# Reading a nanobody interface on an EthD domain, mutation by mutation

The target is an EthD domain-containing protein from the leotiomyceta group of fungi, and the binder is a nanobody (VHH).

Target sequence: MAQVLVVYPSGPSFDHDYYIKSHMPLVAASWGSAGLLSWEILNFTADAPYQVQATLKWKSIADFEAAAASPAAEKVFGDIKNFTSAEPILLKGDVVASQTLA

Starting nanobody: EVQLVESGGRLVRTGGSLRLSCAASGYTFSDYDMGWFRQAPGKEREVVAAISSLGAITWYADSVKGRFTISRDNAKNTVYLQMNSLKPEDTAVYYCARIRGGFFSYKKERNYDYWGQGTQVTVSS

Co-folded model of the target and the binder:
């Protein structure tokens, strides 16, 4: 089980409605059969150096790299200009521990 | 300690080919994206190629696209740069470096946290 974090710096404008209602459905349609398991959008508090994070759960980092190298990725990454001029930072890793307490 | 050691730079004629290697140690190599930079005399250092941690995603500067190929062997902790159809403009010190901020961060020098010593490539007319 892996996670990919797409983090957008604070400062540039960000169209939250487009992101949630248009961009994330495009992501799910593009990669839902390629190993993407779920997505979650976080709005940071105003004092953070980043404004928005997508947390993408993947079956594996290898599935993500294959999806990001596929033709569908051009549509997904090319859509960023439609909701922000911020340049995202992409972080990836394996989940090594978790627990649900409530 | 993280170490990156480039090798393979030498003098070649225009149109020639050369393969650079970068041996990595002191960290889990397969967890990190990697890049190759070059610095020509009197010029700022520029990124020429980058590769994702598992090797599936690559990027090339327009000036080298179609001539250079970045690859990696995670079993040998090594990243490579195959340079074909070399031109005098490719003359530079070539550096490998480890990307700190993930693959989309590869274009900005500040996003690399460890650098090799460099290997000189000279392309003669």
């Amino acid at each position: 089980m892996a996670q990919v974090l797409v983090v957008y710096p604070s400062g540039p404008s960000f169209d939250h409605d487009y992101y949630i209602k248009s961009h994330m459905p495009l992501v799910a349609a593009s990669w839902g059969s390629a190993g993407l398991l779920s997505w979650e959008i976080l709005n940071f508090t105003a004092d953070a150096p980043y404004q928005v994070q997508a947390t993408l759960k993947w079956k594996s980092i290898a599935d993500f790299e294959a999806a990001a190298a596929s033709p569908a990725a051009e549509k997904v990454f090319g859509d960023i200009k439609n909701f922000t001029s911020a340049e995202p930072i992409l972080l990836k890793g394996d989940v090594v521990a978790s627990q649900t307490l409530a | 300690e993280v170490q990156l050691v480039e090798s393979g730079g030498r003098l070649v004629r225009t149109g020639g080919s050369l393969r650079l290697s970068c041996a990595a140690s002191g960290y889990t190599f397969s967890d990190y994206d990697m890049g190759w930079f070059r610095q020509a005399p009197g010029k700022e250092r520029e990124v020429v190629a980058a590769i994702s941690s598992l090797g599936a995603i690559t990027w090339y500067a327009d000036s080298v696209k179609g001539r250079f190929t970045i690859s990696r062997d995670n079993a040998k902790n090594t990243v490579y740069l195959q340079m074909n159809s070399l031109k005098p403009e490719d003359t530079a010190v070539y550096y490998c470096a480890r990307i700190r901020g993930g693959f989309f961060s590869y274009k900005k020098e500040r996003n690399y946290d460890y650098w090799g010593q460099g290997t000189q490539v000279t392309v003669s007319s």

The site combines a helical surface of the target, including I61, A62, E65, A68, A69 and F77, with a strand running from I89 to K92. The nanobody's CDR2 loop gathers around target E65, with hydrogen bonds from S52, S53, L54 and A56. In CDR1, D33 forms a salt bridge with target K92, and in CDR3, F104 rests against target F77 and L90.

Residues are numbered sequentially along each chain, not by an antibody scheme. Every structure and change in binding described here is a computational prediction rather than an experimental observation. Each mutant is built from, and compared with, the best sequence so far: the working design.

## 1. L54V

L54V scores below the starting design, which remains the working design. The binder's L54 lies against target I61, A62 and E65, and its backbone hydrogen-bonds to E65. With valine, the model cannot place the nanobody reliably. Valine is also hydrophobic, but it is shorter and branches closer to the backbone, so it probably fits this helical patch less well.

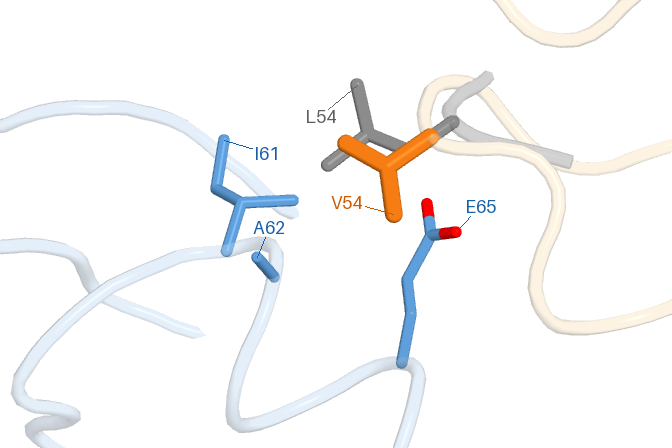
L54V beside target I61, A62 and E65, with the old side chain in gray, the new one in orange and target residues in blue. In every panel, a dashed line is a polar contact in that particular model; the description keeps to bonds found in a majority of the models.

## 2. S53R/I57K

The predicted effect of S53R/I57K is strongly negative, and neither mutation is kept. In CDR2, S53 hydrogen-bonds to target E65 and K92, while I57 contacts target E65 and A68. The mutant has no dependable binding mode. Positive charges might seem suited to a glutamate, but arginine could crowd the site or repel target K92, and lysine gives up a branched hydrophobic group.

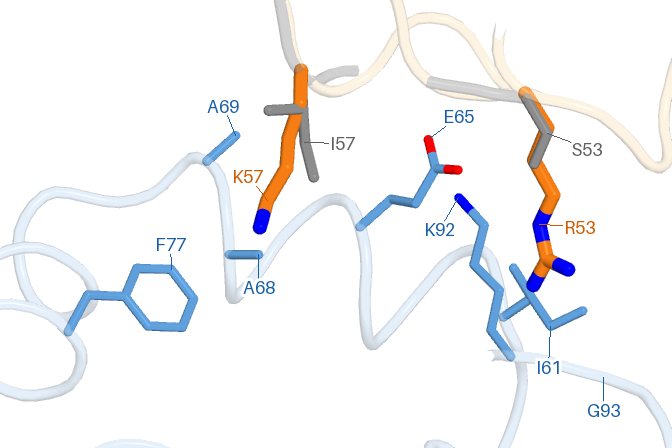
S53R/I57K laid onto the working design's pose, near target E65, A68 and K92.

## 3. G55H/F103R

With G55H/F103R, the modelled interface deteriorates sharply, so the pair is dropped. Binder G55 only grazes target E65, and binder F103 only grazes target L90, yet replacing them leaves the docking uncertain. Those light contacts explain little. Histidine may strain the CDR2 turn, or arginine may bring charge too near a hydrophobic surface.

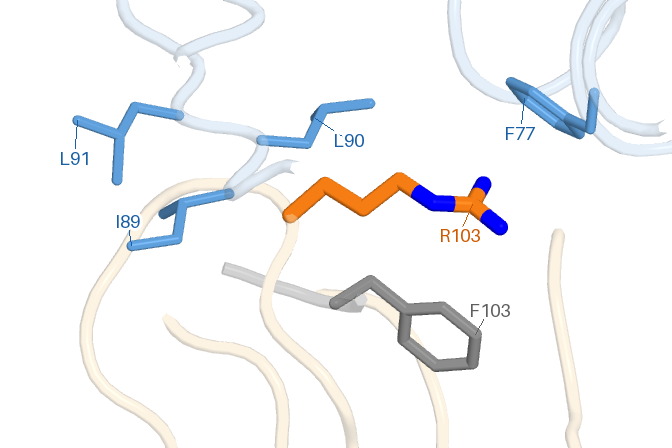
F103R laid onto the working design's pose, with target F77, I89, L90 and L91.

## 4. F29S

F29S scores about level with the working design and is not adopted. Neither phenylalanine nor serine at this CDR1 position makes a lasting contact with the target, which probably explains why so large a change in size matters so little.

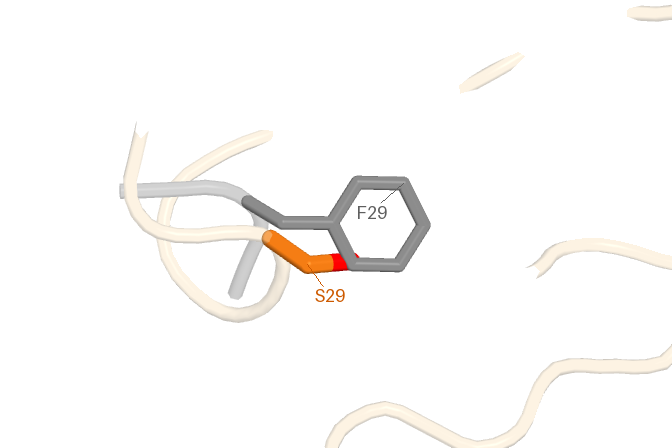
F29S, with no target residue close enough to be drawn.

## 5. L54R/G101H

L54R/G101H is expected to reduce affinity greatly and is set aside. It puts a charged side chain where the CDR2 leucine meets target I61, A62 and E65, and a ring where CDR3's G101 brushes target I89, L90 and L91. No convincing complex emerges. Either mutation could be responsible, since both bring polar bulk toward largely nonpolar groups.

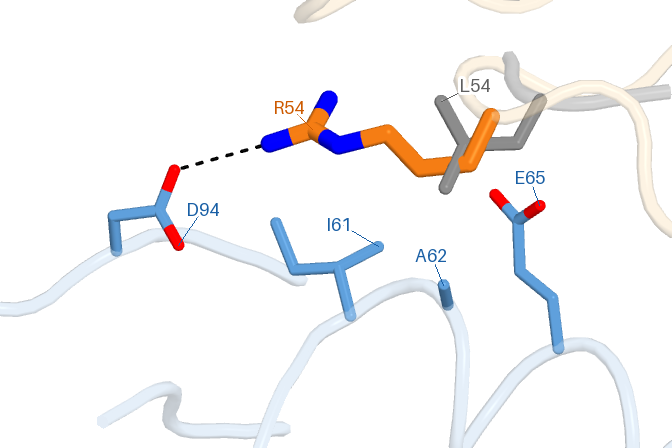
L54R with target I61, A62, E65 and D94.

## 6. I57V/G101V

I57V/G101V scores above the start and becomes the working design. At binder position 57, contact shifts from target E65 and A68 to A68 and A69. In CDR3, V101 settles against target I89, where glycine only skimmed the strand. A compact valine plausibly suits the alanine surface, and the other adds hydrophobic contact that glycine cannot offer, but their contributions cannot be separated.

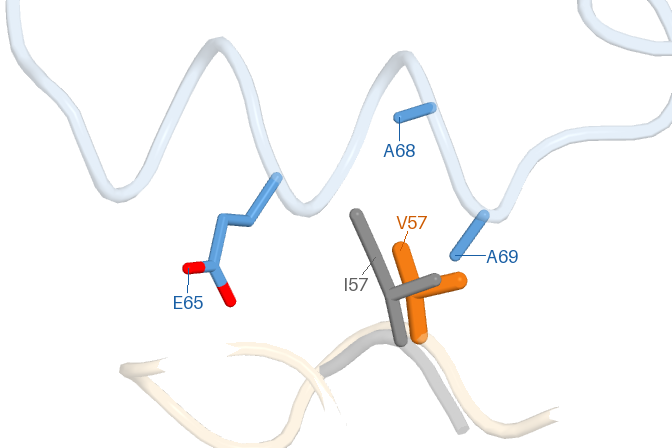
I57V next to target E65, A68 and A69.

## 7. D33S

D33S scores far below the new working design, so aspartate stays. Binder D33 sits near the like charge of target E65 but also forms a salt bridge with target K92. Serine removes both effects, and the nanobody's placement becomes unreliable. The attraction to the lysine appears to outweigh any repulsion from the glutamate.

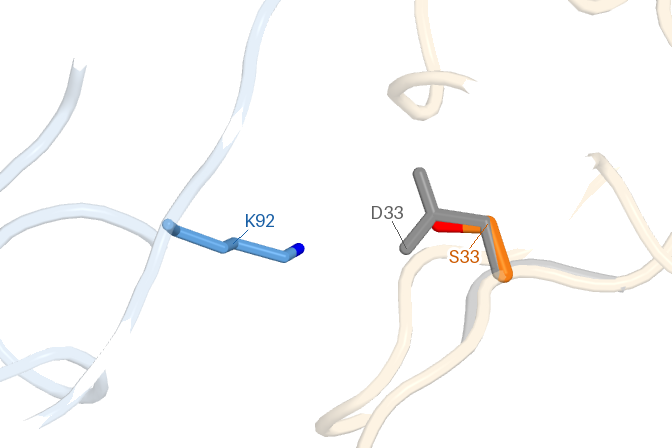
D33S laid onto the working design's pose, beside target K92.

## 8. V57F

The predicted effect of V57F is negative, and valine is retained. Binder V57 sits snugly on target A68 and A69, whereas phenylalanine makes only glancing contact with these and with target E65. More hydrophobic surface helps only if it fits, and the rigid ring seems unable to lie close against this helix.

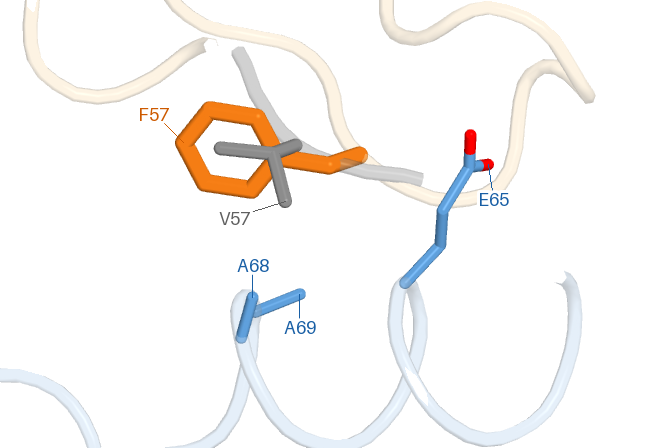
V57F alongside target E65, A68 and A69.

## 9. L54M/G102E

The modelled interface deteriorates greatly with L54M/G102E, and the working design stands. Binder L54 covers target I61, A62 and E65, while binder G102 makes a backbone-to-backbone hydrogen bond with target L90. The mutant finds no settled orientation. Glutamate may obstruct the close approach of the backbones, and flexible methionine may not reproduce leucine's fit.

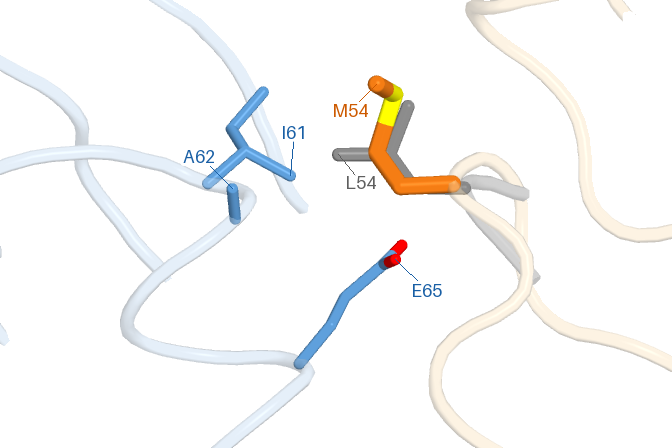
L54M with target I61, A62 and E65.

## 10. L54G

L54G is expected to reduce affinity substantially and is discarded. Glycine could in principle keep the backbone hydrogen bond to target E65, but it has no side chain to lay against target I61 and A62. The model no longer docks the nanobody with confidence, suggesting that leucine's packing matters, perhaps along with its restraint on loop flexibility.

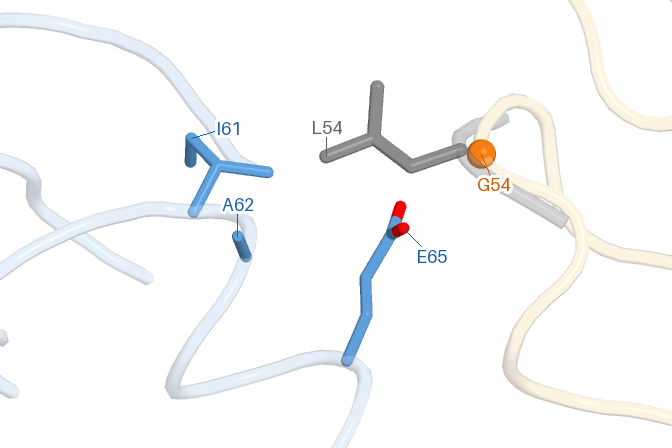
L54G opposite target I61, A62 and E65.

## 11. S52Y/S53D

S52Y/S53D has a strongly negative predicted effect, so both serines remain. Each hydrogen-bonds to target E65, and binder S53 also reaches target K92. After the change, no trustworthy arrangement is found. Tyrosine may be too large for this part of CDR2, and aspartate, though it might attract the lysine, would sit next to the glutamate's negative charge.

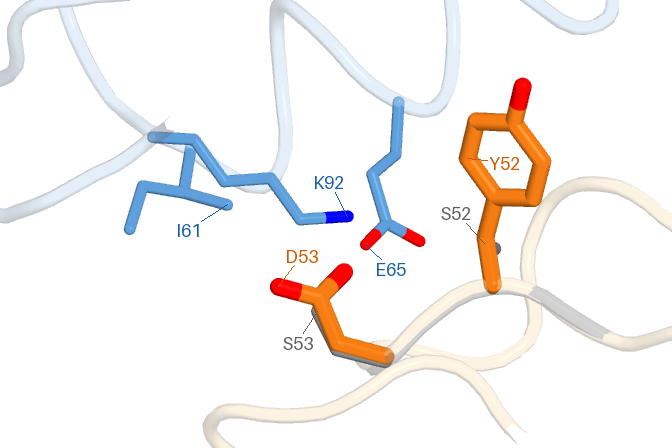
S52Y/S53D laid onto the working design's pose, with target I61, E65 and K92.

## 12. L54F

L54F scores far below the working design and is not kept. Leucine's contacts with target I61, A62 and E65 give way to an ill-defined complex. With valine and glycine also scoring lower at binder position 54, the preference appears to be for leucine's particular size and shape, beyond hydrophobicity alone.

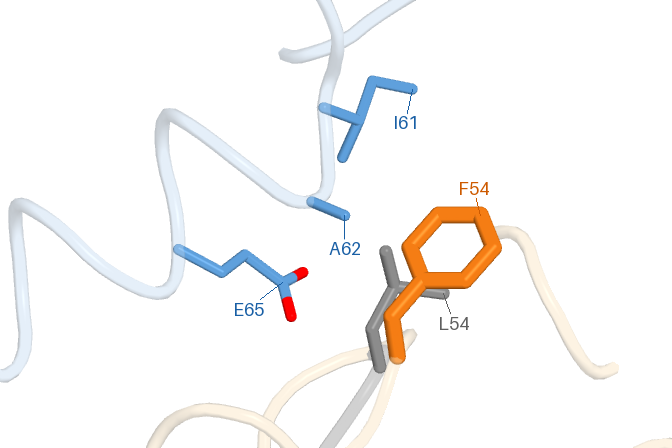
L54F near target I61, A62 and E65.

## 13. S52K

With S52K, the modelled interface deteriorates severely, and serine stays. The short hydroxyl-bearing side chain of binder S52 hydrogen-bonds to target E65. Lysine might be imagined forming a salt bridge there, but the model finds no secure placement. It is probably too long for a loop that already sits close around the glutamate.

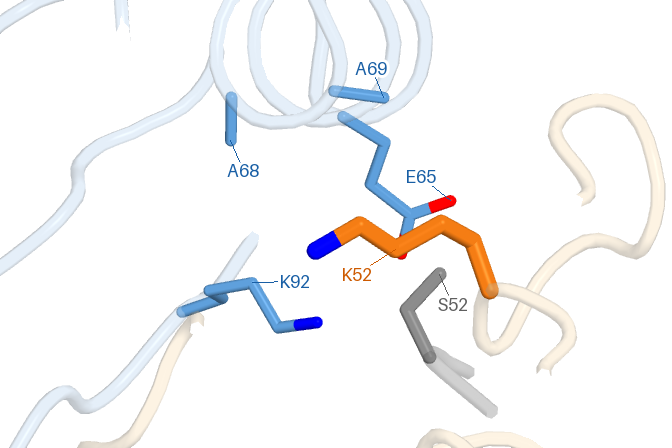
S52K among target E65, A68, A69 and K92.

## 14. V57L/F103K

V57L/F103K is expected to reduce affinity sharply, and neither mutation carries forward. In the working design, binder V57 contacts target A68 and A69, and binder F103 now leans on target L90. The mutant's binding mode is unresolved. Lysine beside a leucine is a plausible cause, though extra length at position 57 may also contribute.

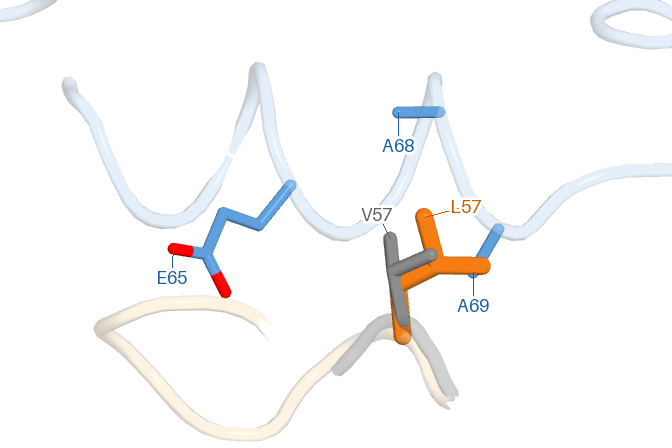
V57L laid onto the working design's pose, beside target E65, A68 and A69.

## 15. F103R

F103R on its own scores far below the working design and is rejected. The ring that lay against target L90 is gone, and the nanobody has no well-defined position. Unlike mutant 3, this one isolates the arginine, supporting the inference that binder position 103 faces a hydrophobic surface unsuited to positive charge.

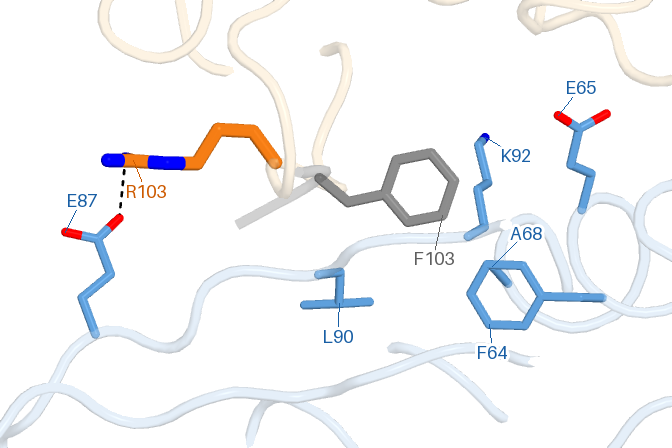
F103R with target F64, E65, A68, E87, L90 and K92.

## 16. F103I

The modelled interface improves greatly with F103I, which joins the working design. Phenylalanine contacts target L90, whereas isoleucine reaches target F77 as well. Other residues gain packing too: binder S52 against target E65, and binder V101 against target L91. A smaller aliphatic side chain seems to fit where the flat ring does less well, perhaps letting both loops seat more closely.

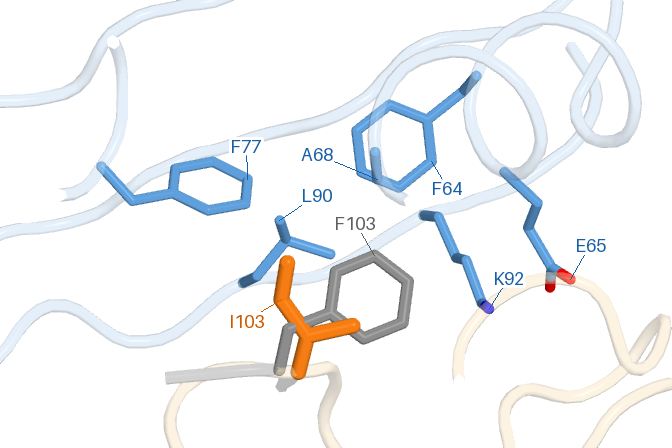
F103I with target F64, E65, A68, F77, L90 and K92.

## 17. I103L/N111F

I103L/N111F is expected to enhance affinity, and both mutations are kept. Binder L103 preserves the contacts with target F77 and L90. Further along CDR3, F111 meets target I89, whereas asparagine had no consistent partner. Binder F104 also gains contact with target V6, and binder K108 now lies against target E87. The added hydrophobic cover on the strand is an attractive explanation, but a better leucine fit could contribute too.

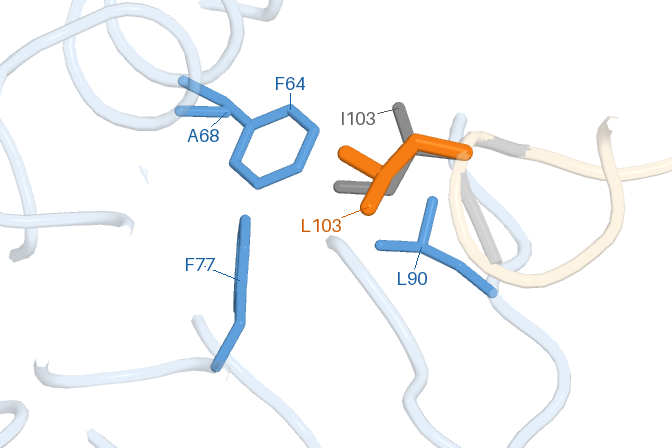
I103L near target F64, A68, F77 and L90.

## 18. S53A

The predicted effect of S53A is roughly neutral, and the working design keeps serine. Alanine loses the side-chain hydrogen bonds to target E65 and K92 but retains the backbone bond to E65. The hydroxyl therefore looks dispensable here. The earlier arginine and aspartate mutants may have suffered from bulk or charge at this position, or from their accompanying mutations.

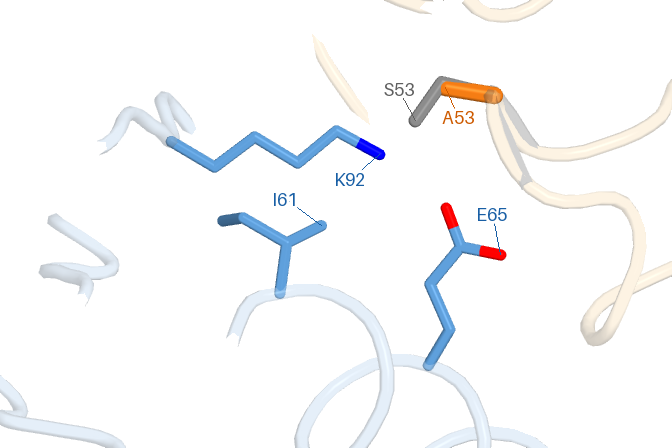
S53A beside target I61, E65 and K92.

## 19. V101G/K108S

V101G/K108S scores far below the working design and is dropped. Binder position 101 trades its packing against target I89 and L91 for a hydrogen bond between its backbone and that of target L90. Binder position 108 loses its salt bridge to target E87, leaving only a faint contact. Although binder L103 gains contact with target F64, the gains apparently cannot offset the lost packing and charge pairing. Which loss matters more is unresolved.

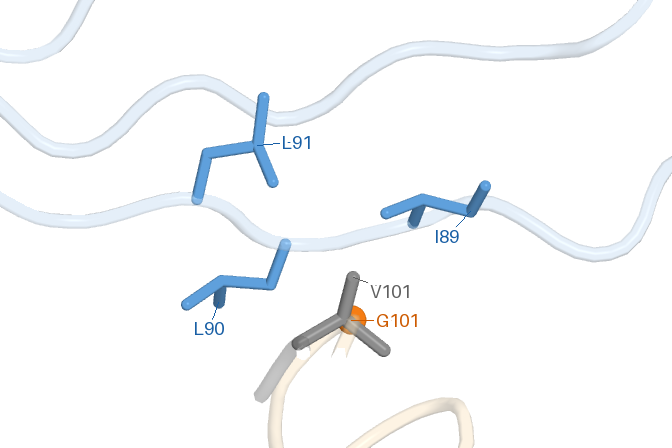
V101G along target I89, L90 and L91.

## The resulting design

The best design overall is mutant 17, which carries I57V/G101V/F103L/N111F relative to the start. It scores far above the starting nanobody, and its interface is predicted with confidence.

Final nanobody: EVQLVESGGRLVRTGGSLRLSCAASGYTFSDYDMGWFRQAPGKEREVVAAISSLGAVTWYADSVKGRFTISRDNAKNTVYLQMNSLKPEDTAVYYCARIRVGLFSYKKERFYDYWGQGTQVTVSS

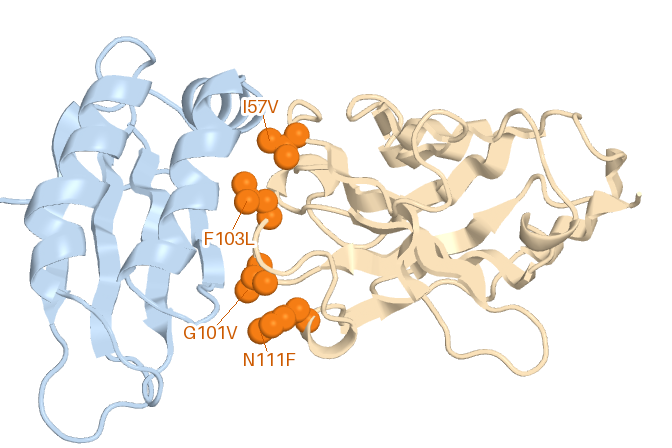
The whole final complex, with the target in pale blue, the binder in pale orange and the side chains that differ from the start as orange spheres.

## What this target wants from a binder

On the helical side, the predictions favor a compact CDR2 that surrounds target E65 with hydrogen bonds, many from the backbone. That means serine at binder position 52, a small serine or alanine at 53, and leucine at 54 against target I61 and A62. At binder position 57, valine suits target A68 and A69 better than phenylalanine does.

Along the strand, they favor a hydrophobic CDR3: isoleucine or leucine at 103, together with F104, against target F77 and L90. The best design also covers target I89 with V101 and F111, and keeps G102 backbone-bonded to target L90, although these binder positions were only ever changed in paired mutations.

Charge is favored where it has a well-placed partner: binder D33 with target K92 and, less certainly, binder K108 with target E87. The predictions argue against removing those salt bridges, shrinking or enlarging binder L54, putting positive charge at binder position 103, or pushing long basic side chains into CDR2 simply because a target glutamate is nearby.